# Shaping a minibinder for a bacterial thioredoxin-like protein

The target is a bacterial protein with a thioredoxin-like fold domain. Its binding site is made largely of loops rich in aromatic side chains and backbone groups available for hydrogen bonding. The starting design is a helical minibinder of 65 residues.

Target sequence: MQPWLHHGFLNLSEDLSEAHAQGKRLMIIWEQRGCPYCKRLHDVNLRLPRVVDTIKNDFMVVQLNLWGDREVTDFDGEVLKEKDLANKWRVMFTPTLQFFPSTLKEMNGQAGGEGEVVRIPGYFKPFHFYFLLRYAATKGYEAEPSFQRWLSGVGNKLDALGVEYDLYADELPENLPPDL

Starting binder sequence: NEIKRIVEEMAEVAQISGMTPEDVLEQFLFNLKKYFKKYGYKDPEKFVKKIVEEFEEYFEEEEEQ

Co-folded model of the target and the binder:
Amino acid sequence: MQPWLHHGFLNLSEDLSEAHAQGKRLMIIWEQRGCPYCKRLHDVNLRLPRVVDTIKNDFMVVQLNLWGDREVTDFDGEVLKEKDLANKWRVMFTPTLQFFPSTLKEMNGQAGGEGEVVRIPGYFKPFHFYFLLRYAATKGYEAEPSFQRWLSGVGNKLDALGVEYDLYADELPENLPPDL
Amino acid sequence: NEIKRIVEEMAEVAQISGMTPEDVLEQFLFNLKKYFKKYGYKDPEKFVKKIVEEFEEYFEEEEEQ
Repeated sequence: MQPWLHHGFLNLSEDLSEAHAQGKRLMIIWEQRGCPYCKRLHDVNLRLPRVVDTIKNDFMVVQLNLWGDREVTDFDGEVLKEKDLANKWRVMFTPTLQFFPSTLKEMNGQAGGEGEVVRIPGYFKPFHFYFLLRYAATKGYEAEPSFQRWLSGVGNKLDALGVEYDLYADELPENLPPDL
Repeated sequence: NEIKRIVEEMAEVAQISGMTPEDVLEQFLFNLKKYFKKYGYKDPEKFVKKIVEEFEEYFEEEEEQ
């Protein structure tokens, strides 16, 4: 279990408000026992200093269990067990990452499955995962709703800077610009 | 329907995750098989087989473009 995971009463509106008060965004990670790609996420991506620093600085992370029985209060006020919340939001796969707007006002009383700004079902390799975090944190989805096109733009910038990168490596480039 | 939705999600992930289509399929199949086992579906392997067939067809069409 990562030390930066949020531990609360699982009231998602309260969690989002707390994240906002800290200058952070709410992120949900859906996991399950025995999930090989959940293990890979923790063993590879979440050991990279650049990824960990980004998470700690920009996000409050709530971990939910796809088959779990803890009660969670959805953004629309409905109280459901984790597994029933997953069904409500149509989360079927782990790992699944969800990102939400900065404020409850932006959620507009919607359930999380409708008010989310980005959802990523499945494991992403380090380069794609890191820039997904950047995409969410910088609100890149507002100007460019396609992560694929947004990421292509990142690639173009790195090419122009002469930064070499491997999209499929289990590491990030050492000379990755910090504000890209 | 549900199979089409799942295949479309898998295809999107394959394009934006840095994983090969084969790795994406493996990941999703683990999840689907566990999901069906948990809910006690009578014939989960038949459903999984249909998803595999439709996913492979999806990528054959993409490669021809």

All structures and binding effects here come from computation, not experiment. Each variant is built from and compared with the template, meaning the best design so far.

## The second helix and its approach

What does tryptophan in place of Phe30 do? This residue of the binder's second helix lies against the target's Gly34, Cys35 and Pro36. The substitution is predicted to improve binding, and the variant becomes the template. Trp30 keeps those contacts and adds the target's Gln32, which binder Lys34 largely gives up. The broader ring probably covers this loop more fully.

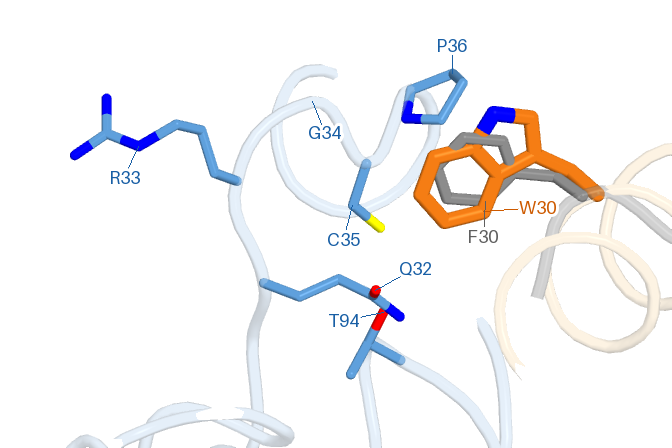
Tryptophan in place of binder Phe30 beside target Gln32, Gly34, Cys35 and Pro36, with the old side chain gray, the new one orange and target residues blue. Only one of the repeated predictions is pictured each time, with dashes for its possible hydrogen bonds; the text counts only contacts that most of the models share.

What about tyrosine in place of Glu9, with leucine in place of both Asp23 and Phe28? In the template, Glu9 meets the target's Pro121, Asp23 grazes its Tyr37, and Phe28 rests against its Phe93. This variant is far less likely to bind, by the model, and is dropped. It has no reliable placement on the target. Losing the aromatic pairing with Phe93 or crowding Pro121 could be responsible, but the substitutions cannot be separated.

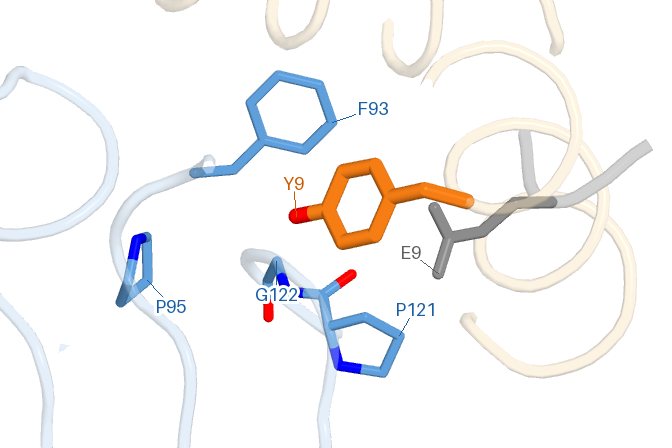
Tyrosine in place of binder Glu9, near target Phe93, Pro95, Pro121 and Gly122.

How does leucine in place of Met19 fare? From the loop between the binder's first and second helices, Met19 touches the target's Tyr37, Tyr123 and Lys125. Predicted binding is about the same, so methionine stays. Leucine reaches the same partners, suggesting that a similar hydrophobic side chain can do this job without sulfur.

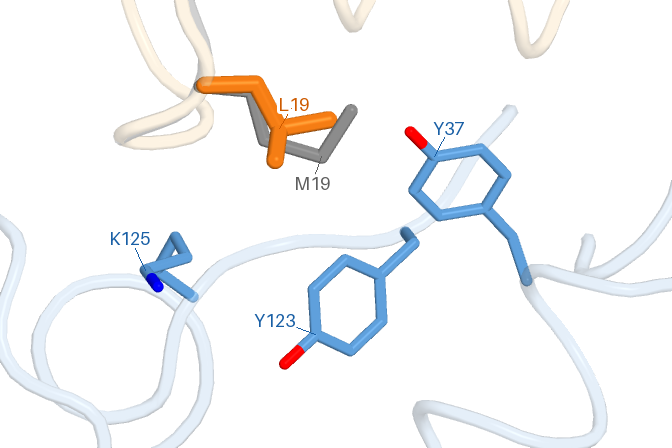
Leucine in place of binder Met19, with target Tyr37, Tyr123 and Lys125.

## The target's exposed backbone and the edges of the site

What follows from histidine in place of Val13 and threonine in place of Val52? Val13, on the first helix, touches the target's Pro121, while Val52, on the third, has no lasting target contact. The pair is computed to be favorable and is carried forward. His13 hydrogen-bonds to the backbone of target Pro121 and Tyr123 and lies along Gly122, Tyr123 and Phe124, although binder Ile16 loses touch with target Phe147. A ring that can both cover surface and bond to backbone plausibly explains the gain, but Thr52 may contribute from outside the interface.

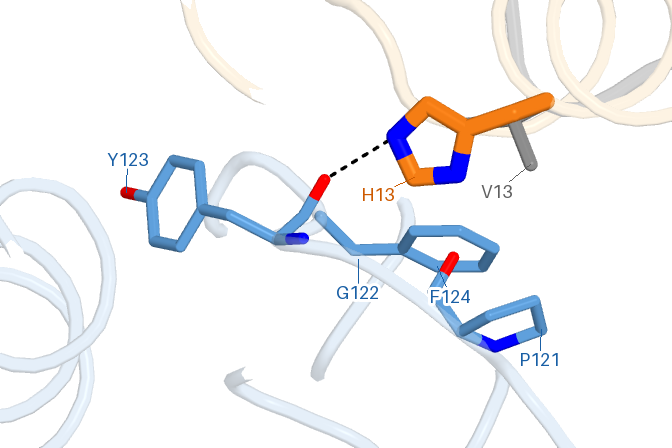
Histidine in place of binder Val13, with target Pro121, Gly122, Tyr123 and Phe124.

How does the second helix respond to histidine in place of Asn31 and glycine in place of both Glu26 and Leu32? Glu26 hydrogen-bonds to the target's Tyr37, Asn31 bonds to its Thr94, and both Asn31 and Leu32 touch its Phe93. The result is expected to be a much weaker binder and is set aside. His31 keeps the bonds to Thr94, Gly26 reaches Tyr37 through its backbone, and new hydrogen bonds appear elsewhere. However, Gly32 leaves Phe93, and contacts with target Pro121 and Tyr123 thin out. Lost hydrophobic cover and a helix loosened by glycines may outweigh the added bonds.

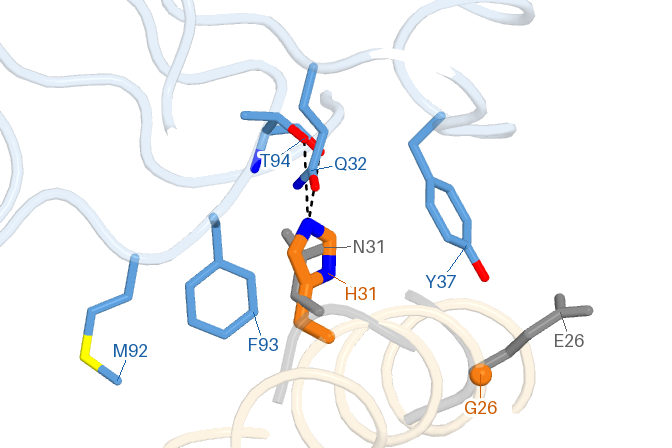
Histidine in place of binder Asn31 and glycine in place of Glu26, with target Gln32, Tyr37, Phe93 and Thr94.

What happens with lysine in place of Gln15, glycine in place of Lys38 and leucine in place of Val48? Gln15 skims the target's Gln148, Lys38 leans on its Trp67, and Val48 sits away from the interface. Together these are expected to help, and all enter the template. Lys15 still only skims Gln148, Gly38 just brushes target Trp67 and Lys83, and Leu48 stays clear. The contacts do not explain the gain, though removing a positive charge near Lys83 might play a part.

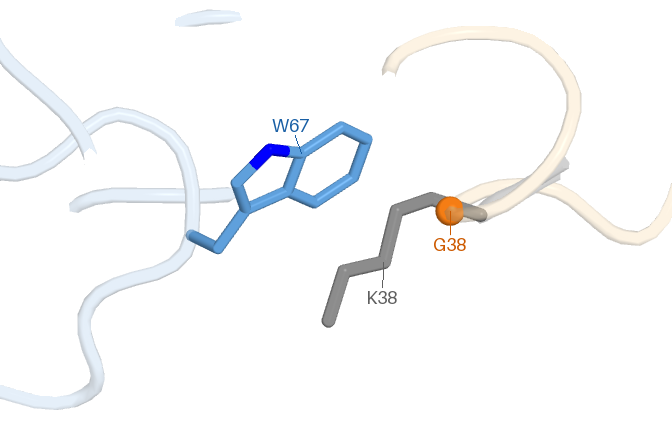
Glycine in place of binder Lys38, beside target Trp67.

What does threonine in place of Ile16 change? Near the end of the first helix, Ile16 contacts the target's Phe124 and Gln148. The substitution is computed to be roughly neutral, and isoleucine remains. Thr16 keeps Gln148 but loses Phe124, so that hydrophobic contact appears dispensable here.

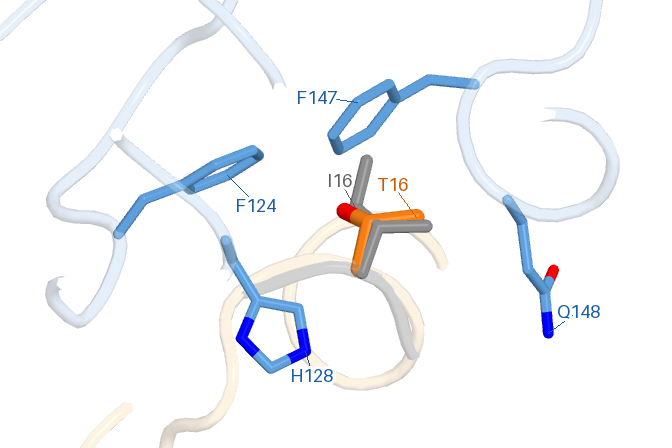
Threonine in place of binder Ile16, with target Phe124, His128, Phe147 and Gln148.

## Around the target's Tyr37 and Tyr123

What comes of leucine in place of Glu26 and tyrosine in place of Gln27? Glu26 hydrogen-bonds to the target's Tyr37, while Gln27 fits against its Tyr37, Gly122 and Tyr123 and bonds to the Tyr123 backbone. The pair is predicted to impair binding severely and is discarded. No dependable bound arrangement emerges. Leucine's side chain cannot hydrogen-bond, and tyrosine may be too bulky for glutamine's niche, so either could be at fault.

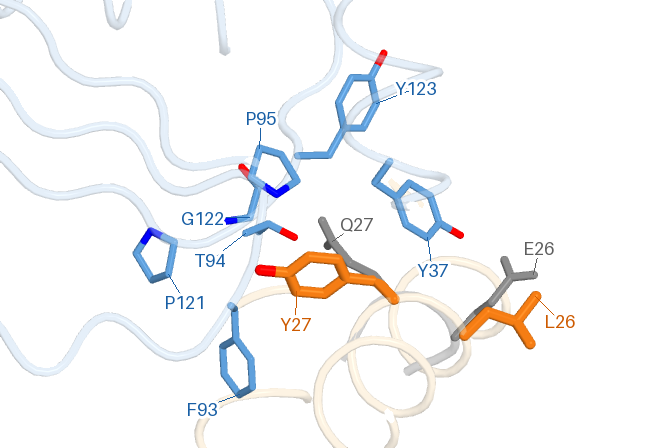
Tyrosine in place of binder Gln27 and leucine in place of Glu26, with target Tyr37, Gly122 and Tyr123.

And serine in place of Asn1, together with leucine in place of Met19? Asn1 has no regular partner on the target, whereas Met19 meets its Tyr37, Tyr123 and Lys125. The combination is expected neither to help nor to hurt, leaving the template unchanged. Ser1 stays free, Leu19 again preserves methionine's contacts, and binder Lys15 settles against target Gln148. Leucine once more looks like an even exchange.

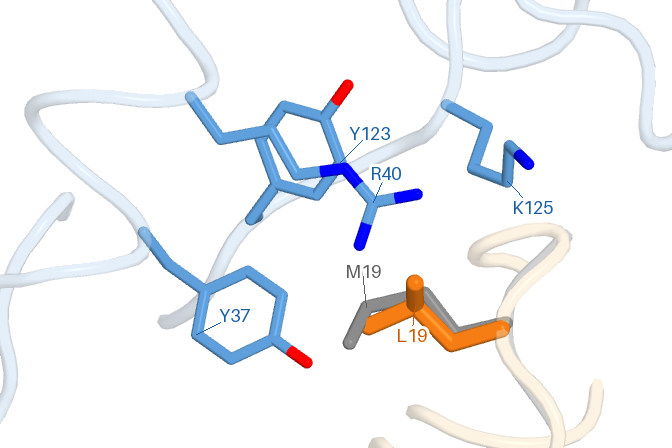
Leucine in place of binder Met19, with target Tyr37, Arg40, Tyr123 and Lys125.

What of isoleucine in place of Met19, alongside leucine in place of Glu2 and valine in place of Lys34? Met19 bridges the target's Tyr37, Tyr123 and Lys125, Glu2 grazes its Met92, and Lys34 lightly touches its Gln32 and Trp67. This set is computed to be unfavorable and is not kept. Ile19 loses Tyr37, Leu2 leaves the target, and Val34 remains marginal. Isoleucine branches closer to the backbone than leucine, which may limit its reach, though valine's poor fit to helices could also matter.

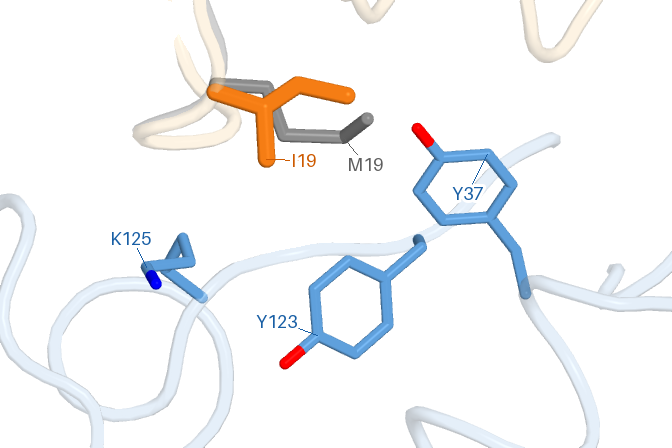
Isoleucine in place of binder Met19, with target Tyr37, Tyr123 and Lys125.

How do aspartate in place of Glu9 and tyrosine in place of His13 compare with the template? Glu9 touches the target's Pro121, and His13 lies along its Gly122 to Phe124, bonding to the backbone of Pro121 and Tyr123. The variant is expected to be a weaker binder, so both residues stay as they were. Asp9 falls short of the target. Tyr13 keeps the bond to Tyr123 but not to Pro121, and both it and binder Gln27 lose their snug fit against Tyr123. A poorer hold on this stretch probably accounts for the decline.

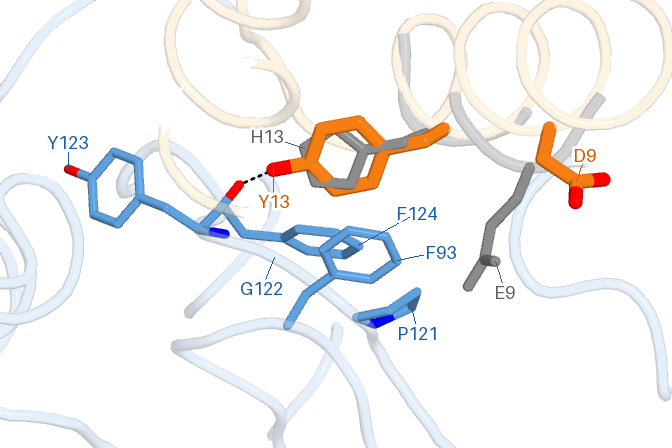
Tyrosine in place of binder His13 and aspartate in place of Glu9, with target Pro121, Gly122, Tyr123 and Phe124.

## The patches at the target's Met92, Phe93 and Phe124

What is the effect of glutamine in place of Asp23 and phenylalanine in place of Tyr35? Asp23 is only just in reach of the target's Tyr37, and Tyr35 rests on its Met92. By the model, this variant is about as likely to bind as the template, which stands. Both new residues keep their partners, suggesting that neither the charge at 23 nor the hydroxyl at 35 is essential.

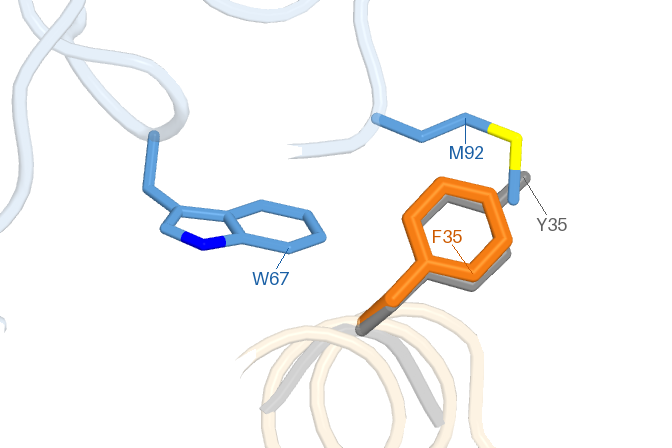
Phenylalanine in place of binder Tyr35, with target Trp67 and Met92.

What about aspartate in place of Glu2, tyrosine in place of Ser17 and glycine in place of Asp23? Glu2 and Asp23 graze the target's Met92 and Tyr37, respectively. Ser17 touches its Phe124 and forms a backbone-to-backbone hydrogen bond with its Lys125. These substitutions are expected to hurt and are left behind. Asp2 gains a salt bridge to target Arg90, Gly23 makes no contact, and Tyr17 trades serine's contacts for a backbone bond to target His128. Binder Trp30 picks up target Tyr37, but Met19 and Glu26 lose it, and His13 fits less closely against target Tyr123. The large ring may displace the binder's loop, at a cost the salt bridge cannot repay.

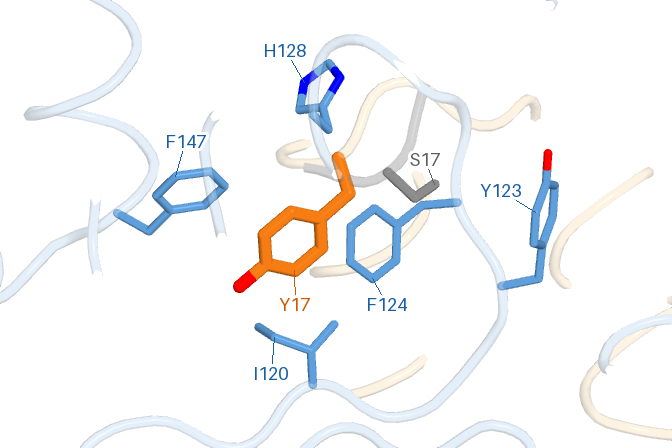
Tyrosine in place of binder Ser17, with target Tyr123, Phe124, His128 and Phe147.

How does the binder respond to alanine in place of Ile16, isoleucine in place of Lys34 and methionine in place of Tyr35? Ile16 meets the target's Phe124 and Gln148, Lys34 brushes its Gln32 and Trp67, and Tyr35 covers its Met92. The combination is computed to be strongly unfavorable and is rejected. Ala16 makes only faint contacts, Ile34 stays peripheral, and Met35 still reaches Met92. Since threonine at 16 and phenylalanine at 35 are tolerated, shrinking 16 further or losing the ring at 35 may be costly. The contacts alone do not explain so large a drop.

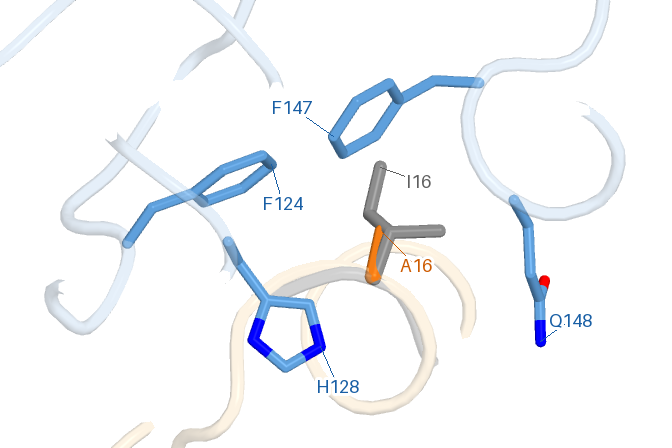
Alanine in place of binder Ile16, with target Phe124, His128, Phe147 and Gln148.

What results from aspartate in place of both Glu9 and Asn31, plus phenylalanine in place of Leu32? Glu9 touches the target's Pro121, Asn31 hydrogen-bonds to its Gln32 and Thr94, and Asn31 and Leu32 both meet its Phe93. The set is predicted to impair binding, and the template holds. Phe32 and Asp31 keep Phe93, but of Asn31's hydrogen bonds only the one to the Thr94 backbone survives. Asp9 again loses Pro121, and binder His13 loosens against target Tyr123. Aspartate lacks asparagine's donor group and glutamate's length, and either may matter.

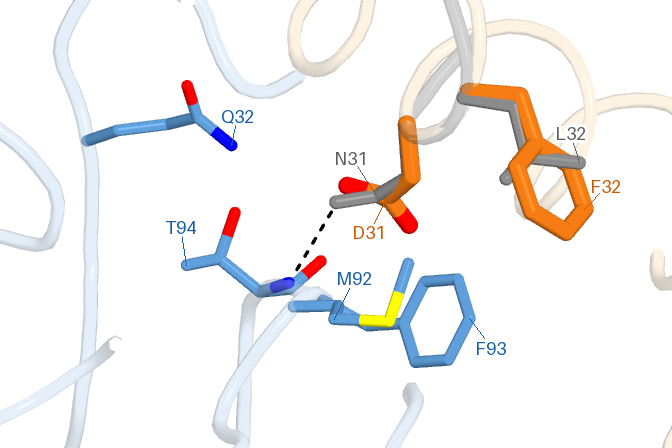
Aspartate in place of binder Asn31 and phenylalanine in place of Leu32, with target Gln32, Met92, Phe93 and Thr94.

What do isoleucine in place of Glu9 and valine in place of Ala11 bring? Glu9 lies against the target's Pro121, while Ala11 makes no sustained target contact. This variant is more likely to bind, by the model, and becomes the template. Ile9 keeps Pro121 and also reaches target Phe93, while Val11 stays out of the interface. Replacing a charge with a compact hydrocarbon between these nonpolar rings is the likeliest benefit, though valine's share is unknown.

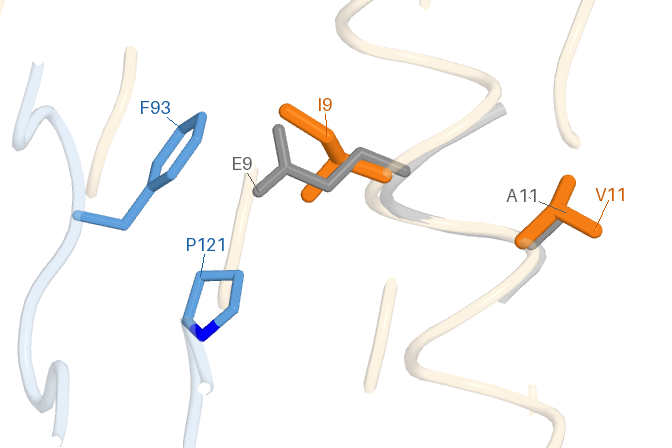
Isoleucine in place of binder Glu9 and valine in place of Ala11, with target Phe93 and Pro121.

## The whole interface

That last variant is the best overall, with a confidently modelled interface and far better predicted binding than the start. It carries Ile9, Val11, His13, Lys15, Trp30, Gly38, Leu48 and Thr52.

Final binder sequence: NEIKRIVEIMVEHAKISGMTPEDVLEQFLWNLKKYFKGYGYKDPEKFLKKITEEFEEYFEEEEEQ

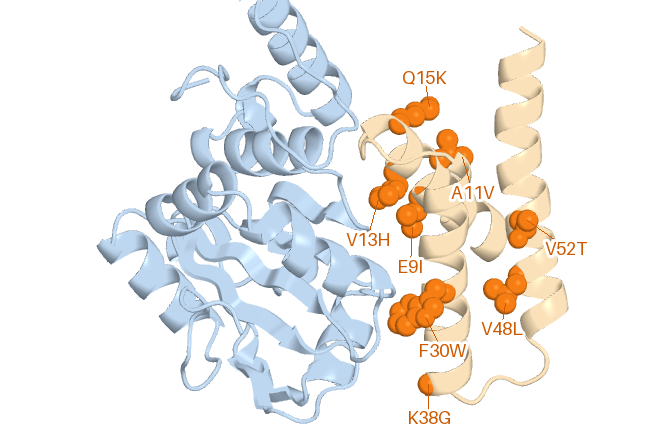
The final complex, with the target pale blue, the binder pale orange and side chains that differ from the start as orange spheres.

What does this target want from a binder? The predictions favor hydrophobic cover for its Phe93 and Pro121, supplied by binder Ile9, Phe28 and Leu32. They favor a broad ring at binder position 30 over the target's Gln32 to Pro36, the only gain traced to a single substitution. Methionine or leucine suits position 19 beside the target's tyrosines, an aromatic ring suits 35 at target Met92, and isoleucine or threonine suits 16.

The favored designs also place polar groups precisely. Binder His13 and Gln27 bond to the target's Tyr123 backbone, Ser17 to its Lys125 backbone, Glu26 to its Tyr37, and Asn31 to its Thr94.

The predictions argue against aspartate at binder positions 9 or 31, tyrosine at 9, 13, 17 or 27, alanine at 16, isoleucine at 19, and glycine at 26 or 32. These warnings all come from combined substitutions, so each is tentative. Overall, the modelled interface favors adding nonpolar cover while preserving the hydrogen bonds to the target's backbone.